Side-chain replacements in a minibinder against the penicillinase repressor

The target was the penicillinase repressor from Actinomycetota, a DNA-binding regulatory protein. The binding site lay on its C-terminal helices, where hydrophobic side chains sit among charged ones.

Target sequence: MAGRPKKTHSGLAPLESAVMDVVWARAAPLSVRQVLDDLNSRRPEPFAYTTVMTVMNRLVAKGVLHRSGAARRYQYEATASDAAAIATREVIQTHGDAAIAHFVSEAKADPDLLRRLRALLDEETR

Starting minibinder, with four helices: SNMTFAEAAAKVMKLVKDGSEEDIEELKRIIRKNKKSEEGRALLRKLKKLLDEREAAGYQDEKIAKEIFLILVAIYTYAMNN

Predicted complex (target, then binder):
Amino acid sequence: MAGRPKKTHSGLAPLESAVMDVVWARAAPLSVRQVLDDLNSRRPEPFAYTTVMTVMNRLVAKGVLHRSGAARRYQYEATASDAAAIATREVIQTHGDAAIAHFVSEAKADPDLLRRLRALLDEETR
Amino acid sequence: SNMTFAEAAAKVMKLVKDGSEEDIEELKRIIRKNKKSEEGRALLRKLKKLLDEREAAGYQDEKIAKEIFLILVAIYTYAMNN
């Protein structure tokens, strides 16, 4: 029974997380083949090339990877330095306008809010 | 432990909406954690600058308000991940 949780990054599916771990570890642009070979190096049932390619292109569509080059010779690199930065971008893309609008509304409803925040910040950072 | 953007944003919104004593004490702890590194201190300086700009603009500039929200979320996220 596969009862142990695997590490996945917030905002990413399990294979997406595994791909990003490979990309962050290399710190250099990678092809789909290079990512595939790394992922499959310790697996009894290898991922198919097209499965990994599809995931990597989904990460490009999400803005998590940047793709350059020409078809079948694309190289991919991370647009963010870690999983927290990706999670930040995904929430903004999914809920950001609404969250920002709500924050603006609350700040307007309580005009002293930001002044109190500033005062607290000044006290804690003396 | 790792705090997601969504979790940090929820904490910021709770602080803004409720502003309870517990919310304020949590913010103080968050600020103290950020003070411990240059990266965290840079975030706090950016927040101070944005708050000054917001006050000067008369609290009507949505762009500055958006930036304040995002920097607050970053401050919470940094403290909880470090």
């Amino acid at each position: 029974m596969a009862g142990r949780p695997k590490k996945t990054h917030s905002g990413l599916a399990p294979l997406e997380s595994a791909v990003m771990d490979v990309v962050w570890a290399r710190a250099a642009p990678l092809s789909v083949r290079q990512v595939l070979d790394d992922l499959n190096s310790r697996r009894p049932e290898p991922f198919a090339y097209t499965t990994v390619m599809t995931v990597m292109n989904r990460l490009v569509a999400k803005g998590v990877l940047h793709r350059s080059g020409a078809a079948r010779r694309y190289q991919y690199e991370a647009t963010a330095s870690d999983a927290a930065a990706i999670a930040t971008r995904e929430v903004i893309q999914t809920h950001g306008d609404a969250a920002i609008a709500h924050f603006v509304s609350e700040a307007k409803a309580d005009p002293d809010l930001l002044r109190r925040l500033r005062a607290l910040l000044d006290e804690e950072t003396r | 432990s790792n705090m997601t953007f969504a979790e940090a944003a929820a904490k910021v919104m709770k602080l803004v909406k409720d502003g309870s004593e517990e919310d304020i004490e949590e913010l103080k702890r968050i600020i103290r954690k950020n003070k411990k590194s240059e990266e965290g201190r840079a975030l706090l300086r950016k927040l101070k600058k944005l708050l000054d700009e917001r006050e000067a603009a008369g609290y009507q500039d949505e762009k500055i308000a958006k930036e304040i929200f995002l920097i607050l979320v970053a401050i919470y996220t940094y403290a909880m991940n470090n």

All structures and outcomes here were computed, with the score judging each predicted interface, and none was measured. Each mutant was compared with the parent sequence, the best design up to that point. Replacements were always in the binder, and every residue numbered above 82 belongs to the target.

1. Phe5Arg and Val12Ile in helix 1, Lys28Leu in helix 2 and Lys48His in helix 3 gave a mutant inferior by the score. No reliable complex emerged. Phe5 had rested on Val91 and Ile92, Val12 on Phe103, and Lys28 on Leu120 and Glu124, while Lys48 had hydrogen-bonded to Arg118 and Thr125. Charge at a greasy contact or a shorter reach at position 48 could have been responsible.

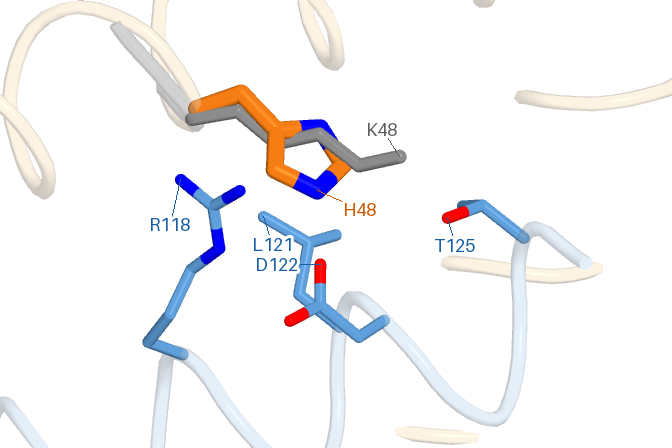
Lys48His near Arg118, Leu121, Asp122 and Thr125, overlaid on the parent pose, with the old side chain gray, the new orange and target residues blue. Dashes in these pictures mark polar contacts in a single prediction; a bond that most other predictions lack is treated as absent in the text.

2. Ile24Thr in helix 2 with Ile68Met in helix 4 left the score about level. The smaller threonine only grazed Leu120, and methionine traded Phe103 for Leu114. Binder Lys17 gained a salt bridge to Glu106 while Leu51 lost packing, so the changes may have cancelled.

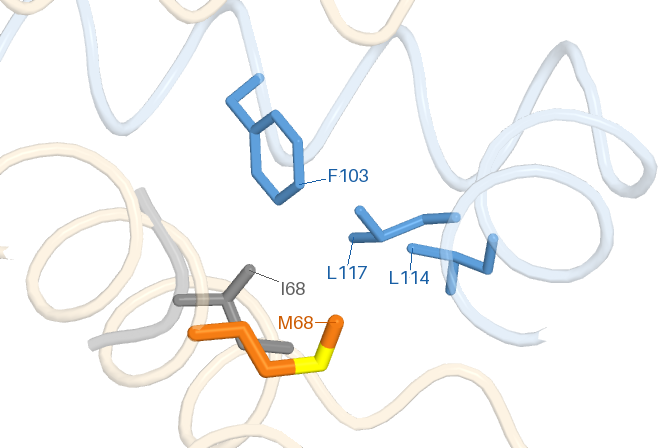
Ile68Met with target Phe103, Leu114 and Leu117.

3. The mutant carrying Ile31Tyr and Arg32Lys in helix 2, plus Lys66Val and Thr77Tyr in helix 4, was inferior by the score. Its placement was uncertain. Ile31 had fitted against Leu121 and Glu124, Arg32 had paired with Glu124, and Lys66 had touched Ile100; Thr77 had no steady partner. Tyrosine may have crowded position 31.

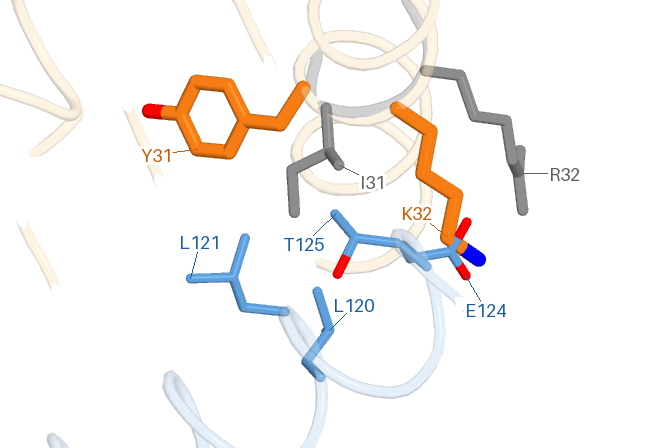
Ile31Tyr and Arg32Lys near target Leu120, Leu121, Glu124 and Thr125, overlaid on the parent pose.

4. Leu27Asn and Lys35Ile, both in helix 2, also proved inferior, without a dependable docked model. Asparagine is a polar substitute for a leucine that had covered Leu120, and isoleucine's side chain cannot make Lys35's hydrogen bond to the Glu124 backbone. Either loss could have mattered.

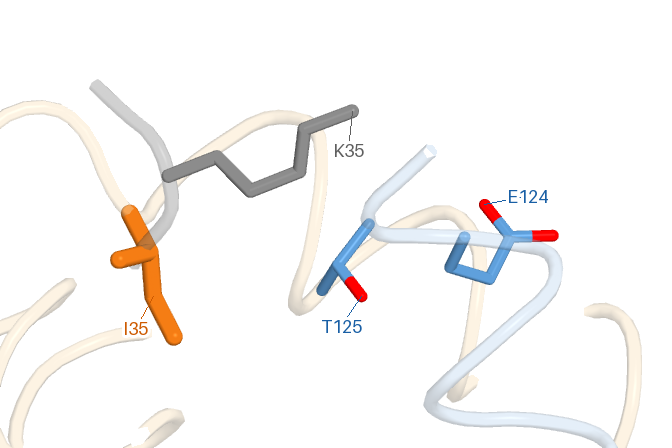
Lys35Ile near target Glu124 and Thr125, overlaid on the parent pose.

5. With Ile31Val and Arg32Asn in helix 2, the design was inferior by the score and could not be placed reliably. Valine offers Leu121 less surface, and neutral asparagine cannot form a salt bridge with Glu124, so both replacements plausibly loosened the same patch.

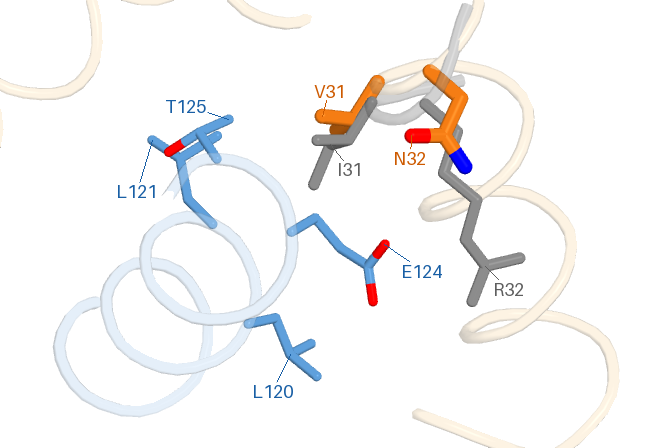
Ile31Val and Arg32Asn with target Leu120, Leu121, Glu124 and Thr125.

6. Lys35Arg alone, in helix 2, made little difference to the score. Arginine, another long hydrogen-bond donor, kept the bond to the Glu124 backbone and the packing on Thr125.

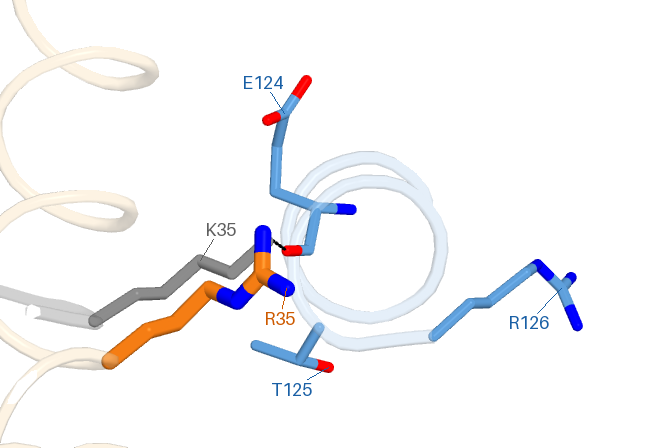
Lys35Arg with target Glu124, Thr125 and Arg126.

7. Met13Glu in helix 1 scored much like the parent sequence. Methionine had lain against His102 and Phe103, whereas glutamate merely brushed Ala99 and His102, suggesting that the old packing had contributed little.

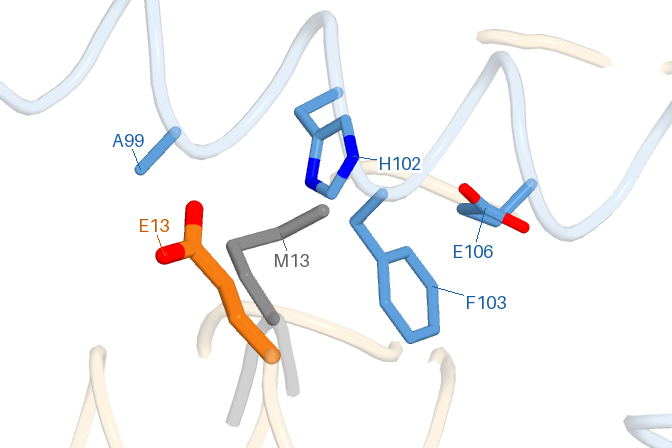
Met13Glu with target Ala99, His102, Phe103 and Glu106.

8. Met13Glu returned with Leu43Lys and Arg54Phe in helix 3 and Lys66Glu in helix 4, and this mutant was superior by the score. Phe54 kept arginine's contact with Leu114 and added Ala107, nonpolar partners suited to an aromatic ring. Glu13 rested on Ala99, Glu66 still met Ile100, and the previously unengaged position 43 grazed Ala84. Phe54 was a plausible contributor but was not tested alone. All four replacements entered the parent sequence.

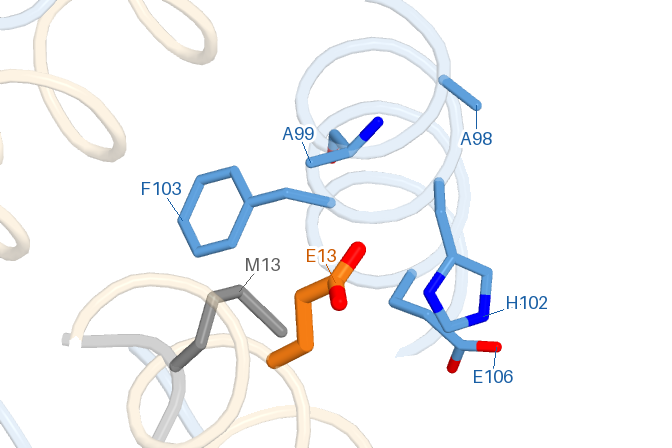
Met13Glu with target Ala98, Ala99, His102, Phe103 and Glu106.

9. Glu13Asp in helix 1 with Leu72Glu in helix 4 was roughly a tie. The binder shifted, and the shorter aspartate left Ala99 to skim His102 and Phe103. Glu72 kept leucine's partners, Phe103 and Leu117; the contacts did not explain why a charge was tolerated there.

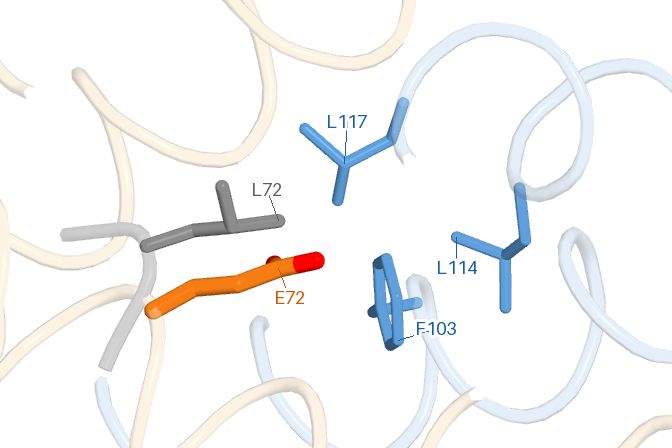
Leu72Glu with target Phe103, Leu114 and Leu117.

10. Leu27Lys and Arg32Tyr in helix 2, Phe54Leu in helix 3 and Gln60Met in the following loop were together far inferior by the score. No trustworthy pose remained. The replacements put charge where Leu27 had covered Leu120, removed Glu124's salt-bridge partner and shrank the side chain facing Ala107 and Leu114. Gln60 had only grazed Lys108.

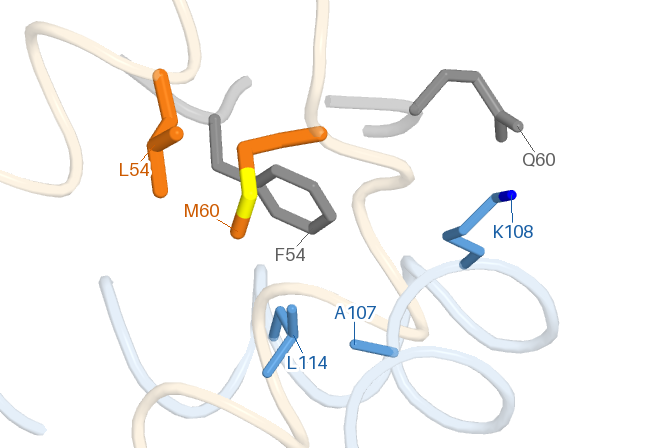
Gln60Met and Phe54Leu near target Ala107, Lys108 and Leu114, overlaid on the parent pose.

11. An inferior score followed Phe5Tyr, Arg32Lys, Asp52Glu and Phe69Leu, one in each helix. The binder moved, with Tyr5 leaving Thr88 and Ile92 for Ala84 and Ala87, and Leu69 losing Ile92 and Ala99. Lys32 and Glu52 still touched Glu124 and Arg118 but formed neither original salt bridge, although new bridges arose elsewhere. Keeping a charge did not guarantee keeping its pairing.

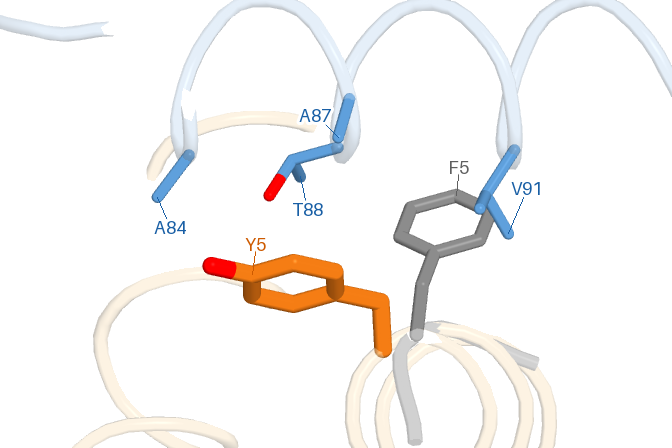
Phe5Tyr with target Ala84, Ala87, Thr88 and Val91, the parent overlaid on the new pose.

12. Leu70Lys in helix 4 left the score essentially unchanged. Lysine gave up leucine's packing on Arg89 and Ile92 and scarcely reached Ile100, so this edge of the interface appeared dispensable.

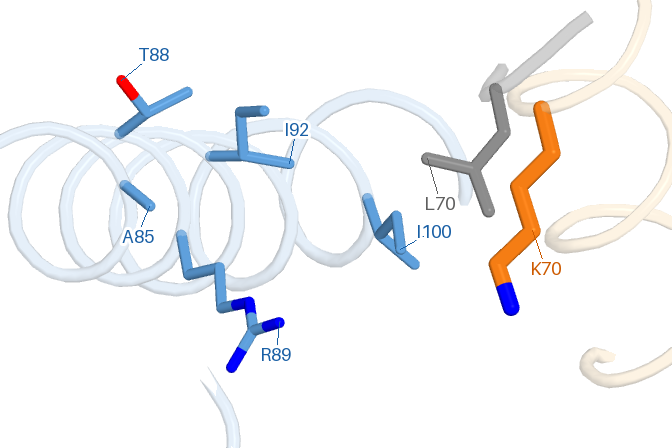
Leu70Lys with target Ala85, Thr88, Arg89, Ile92 and Ile100.

13. Asp18Met, in the loop after helix 1, was superior by the score and was carried forward. Aspartate had made no steady contact, whereas methionine packed against Arg116, Leu117 and Leu120. The pose shifted, and Lys17 paired with Glu106. This single replacement owned the gain, probably because its flexible nonpolar chain covered the two leucines.

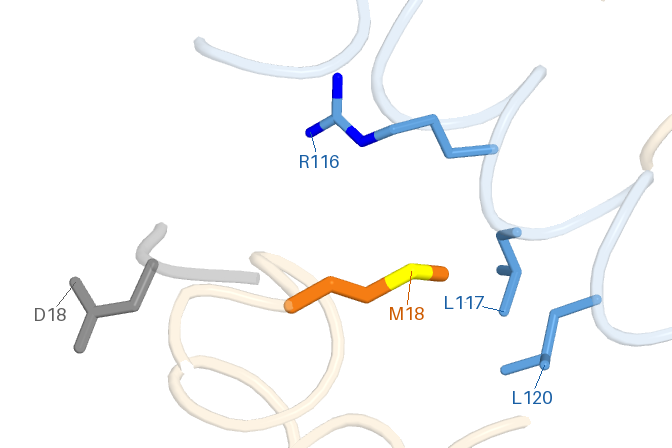
Asp18Met with target Arg116, Leu117 and Leu120, the parent overlaid on the new pose.

14. Tyr59Gly in the loop before helix 4 and Phe69Leu within that helix yielded a superior mutant, which became the parent sequence. Position 59 left Pro111 and lightly touched Ala107 and Lys108. Leu69 released Ala99 but held Ile100 and Phe103, while Val16 moved from Phe103 to Leu117. Less bulk may have let the helices settle, but Phe69Leu had also appeared in inferior mutant 11, and neither replacement was isolated.

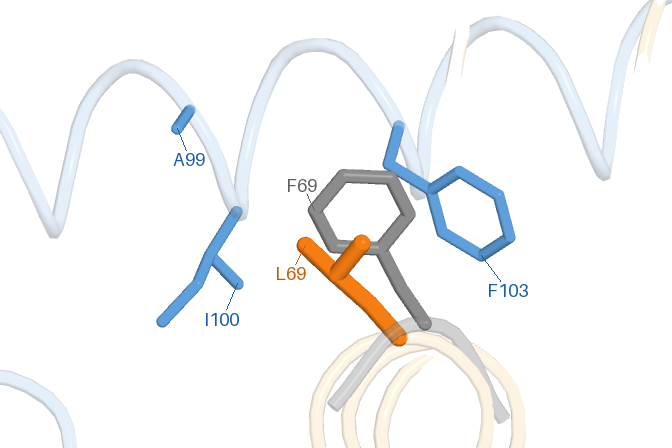
Phe69Leu with target Ala99, Ile100 and Phe103.

15. Swapping charges in helix 4 through Lys63Glu and Glu67Lys had no appreciable effect on the score. Neither position steadily contacted the target before or after.

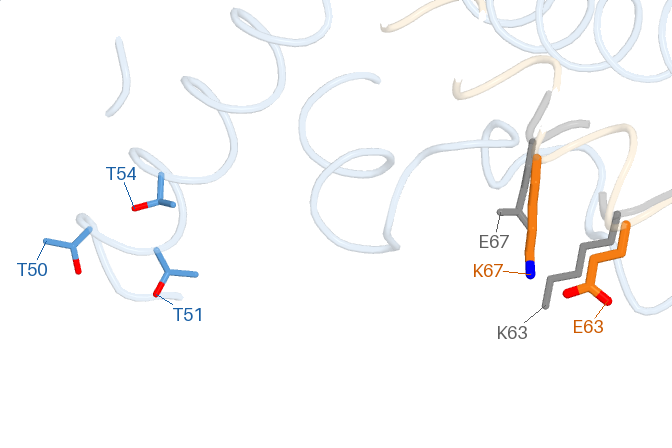
Lys63Glu and Glu67Lys with target Thr50, Thr51 and Thr54.

16. The score also held steady for Thr77Ser in helix 4. Both side chains lacked a stable target partner, so the lost methyl group presumably mattered little.

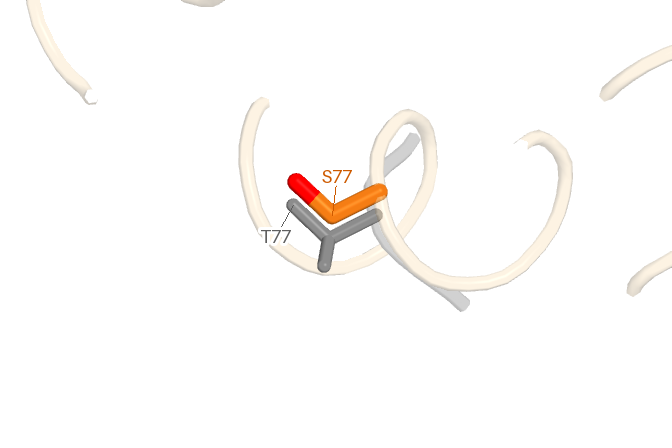
Thr77Ser, with no target residue close enough to draw.

17. Phe5Tyr and Ala9Met in helix 1, Glu55Arg in helix 3 and Ile68Phe in helix 4 made a mutant far inferior by the score. The binder shifted, as Tyr5 abandoned Gly96 and Ile100 for Ala87 and Val91, and Met9 reached Val91 as well as Ala99. Arg55 touched Leu114 but lost glutamate's salt bridge to Arg115, and Phe68 kept Phe103 but lost Leu114. Added bulk and the reversed charge were both plausible causes.

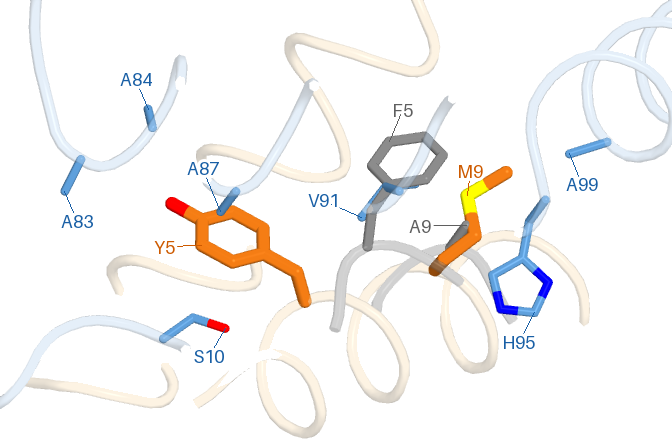
Phe5Tyr and Ala9Met with target residues including Ala87, Val91 and Ala99, the parent overlaid on the new pose.

Mutant 14 was the best overall, far superior to the start by the score, with a confidently predicted interface. It carried Met13Glu, Asp18Met, Leu43Lys, Arg54Phe, Tyr59Gly, Lys66Glu and Phe69Leu.

Final sequence: SNMTFAEAAAKVEKLVKMGSEEDIEELKRIIRKNKKSEEGRAKLRKLKKLLDEFEAAGGQDEKIAEEILLILVAIYTYAMNN

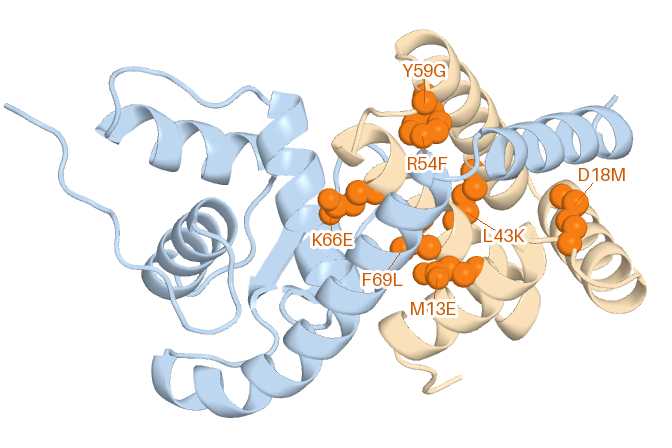
The final complex, with the target pale blue, the binder pale orange and side chains differing from the start as orange spheres.

The predictions favored nonpolar cover for the target's hydrophobic face. Binder Phe5, Ile68, Leu69 and Leu72 covered the Ile100 and Phe103 region, while Val16, Met18, Leu27, Ile31, Leu47, Leu51 and Phe54 covered the leucines from Leu113 to Leu121. Methionine at position 18 had the clearest individual support.

Around that core, the models favored complementary charges: Lys17 for Glu106, Arg32 for Glu124, Asp52 for Arg118, Glu55 for Arg115 and Glu62 for Lys108. Long donors at positions 35 and 48 hydrogen-bonded to Glu124 and Thr125. Positions 13, 63, 67, 70 and 77 tolerated the alternatives tried.

The predictions argued against polar residues at position 27, replacing Ile31 or Arg32, tyrosine or arginine at position 5, and reversing the charge at position 55, although each of these was tested only alongside other replacements.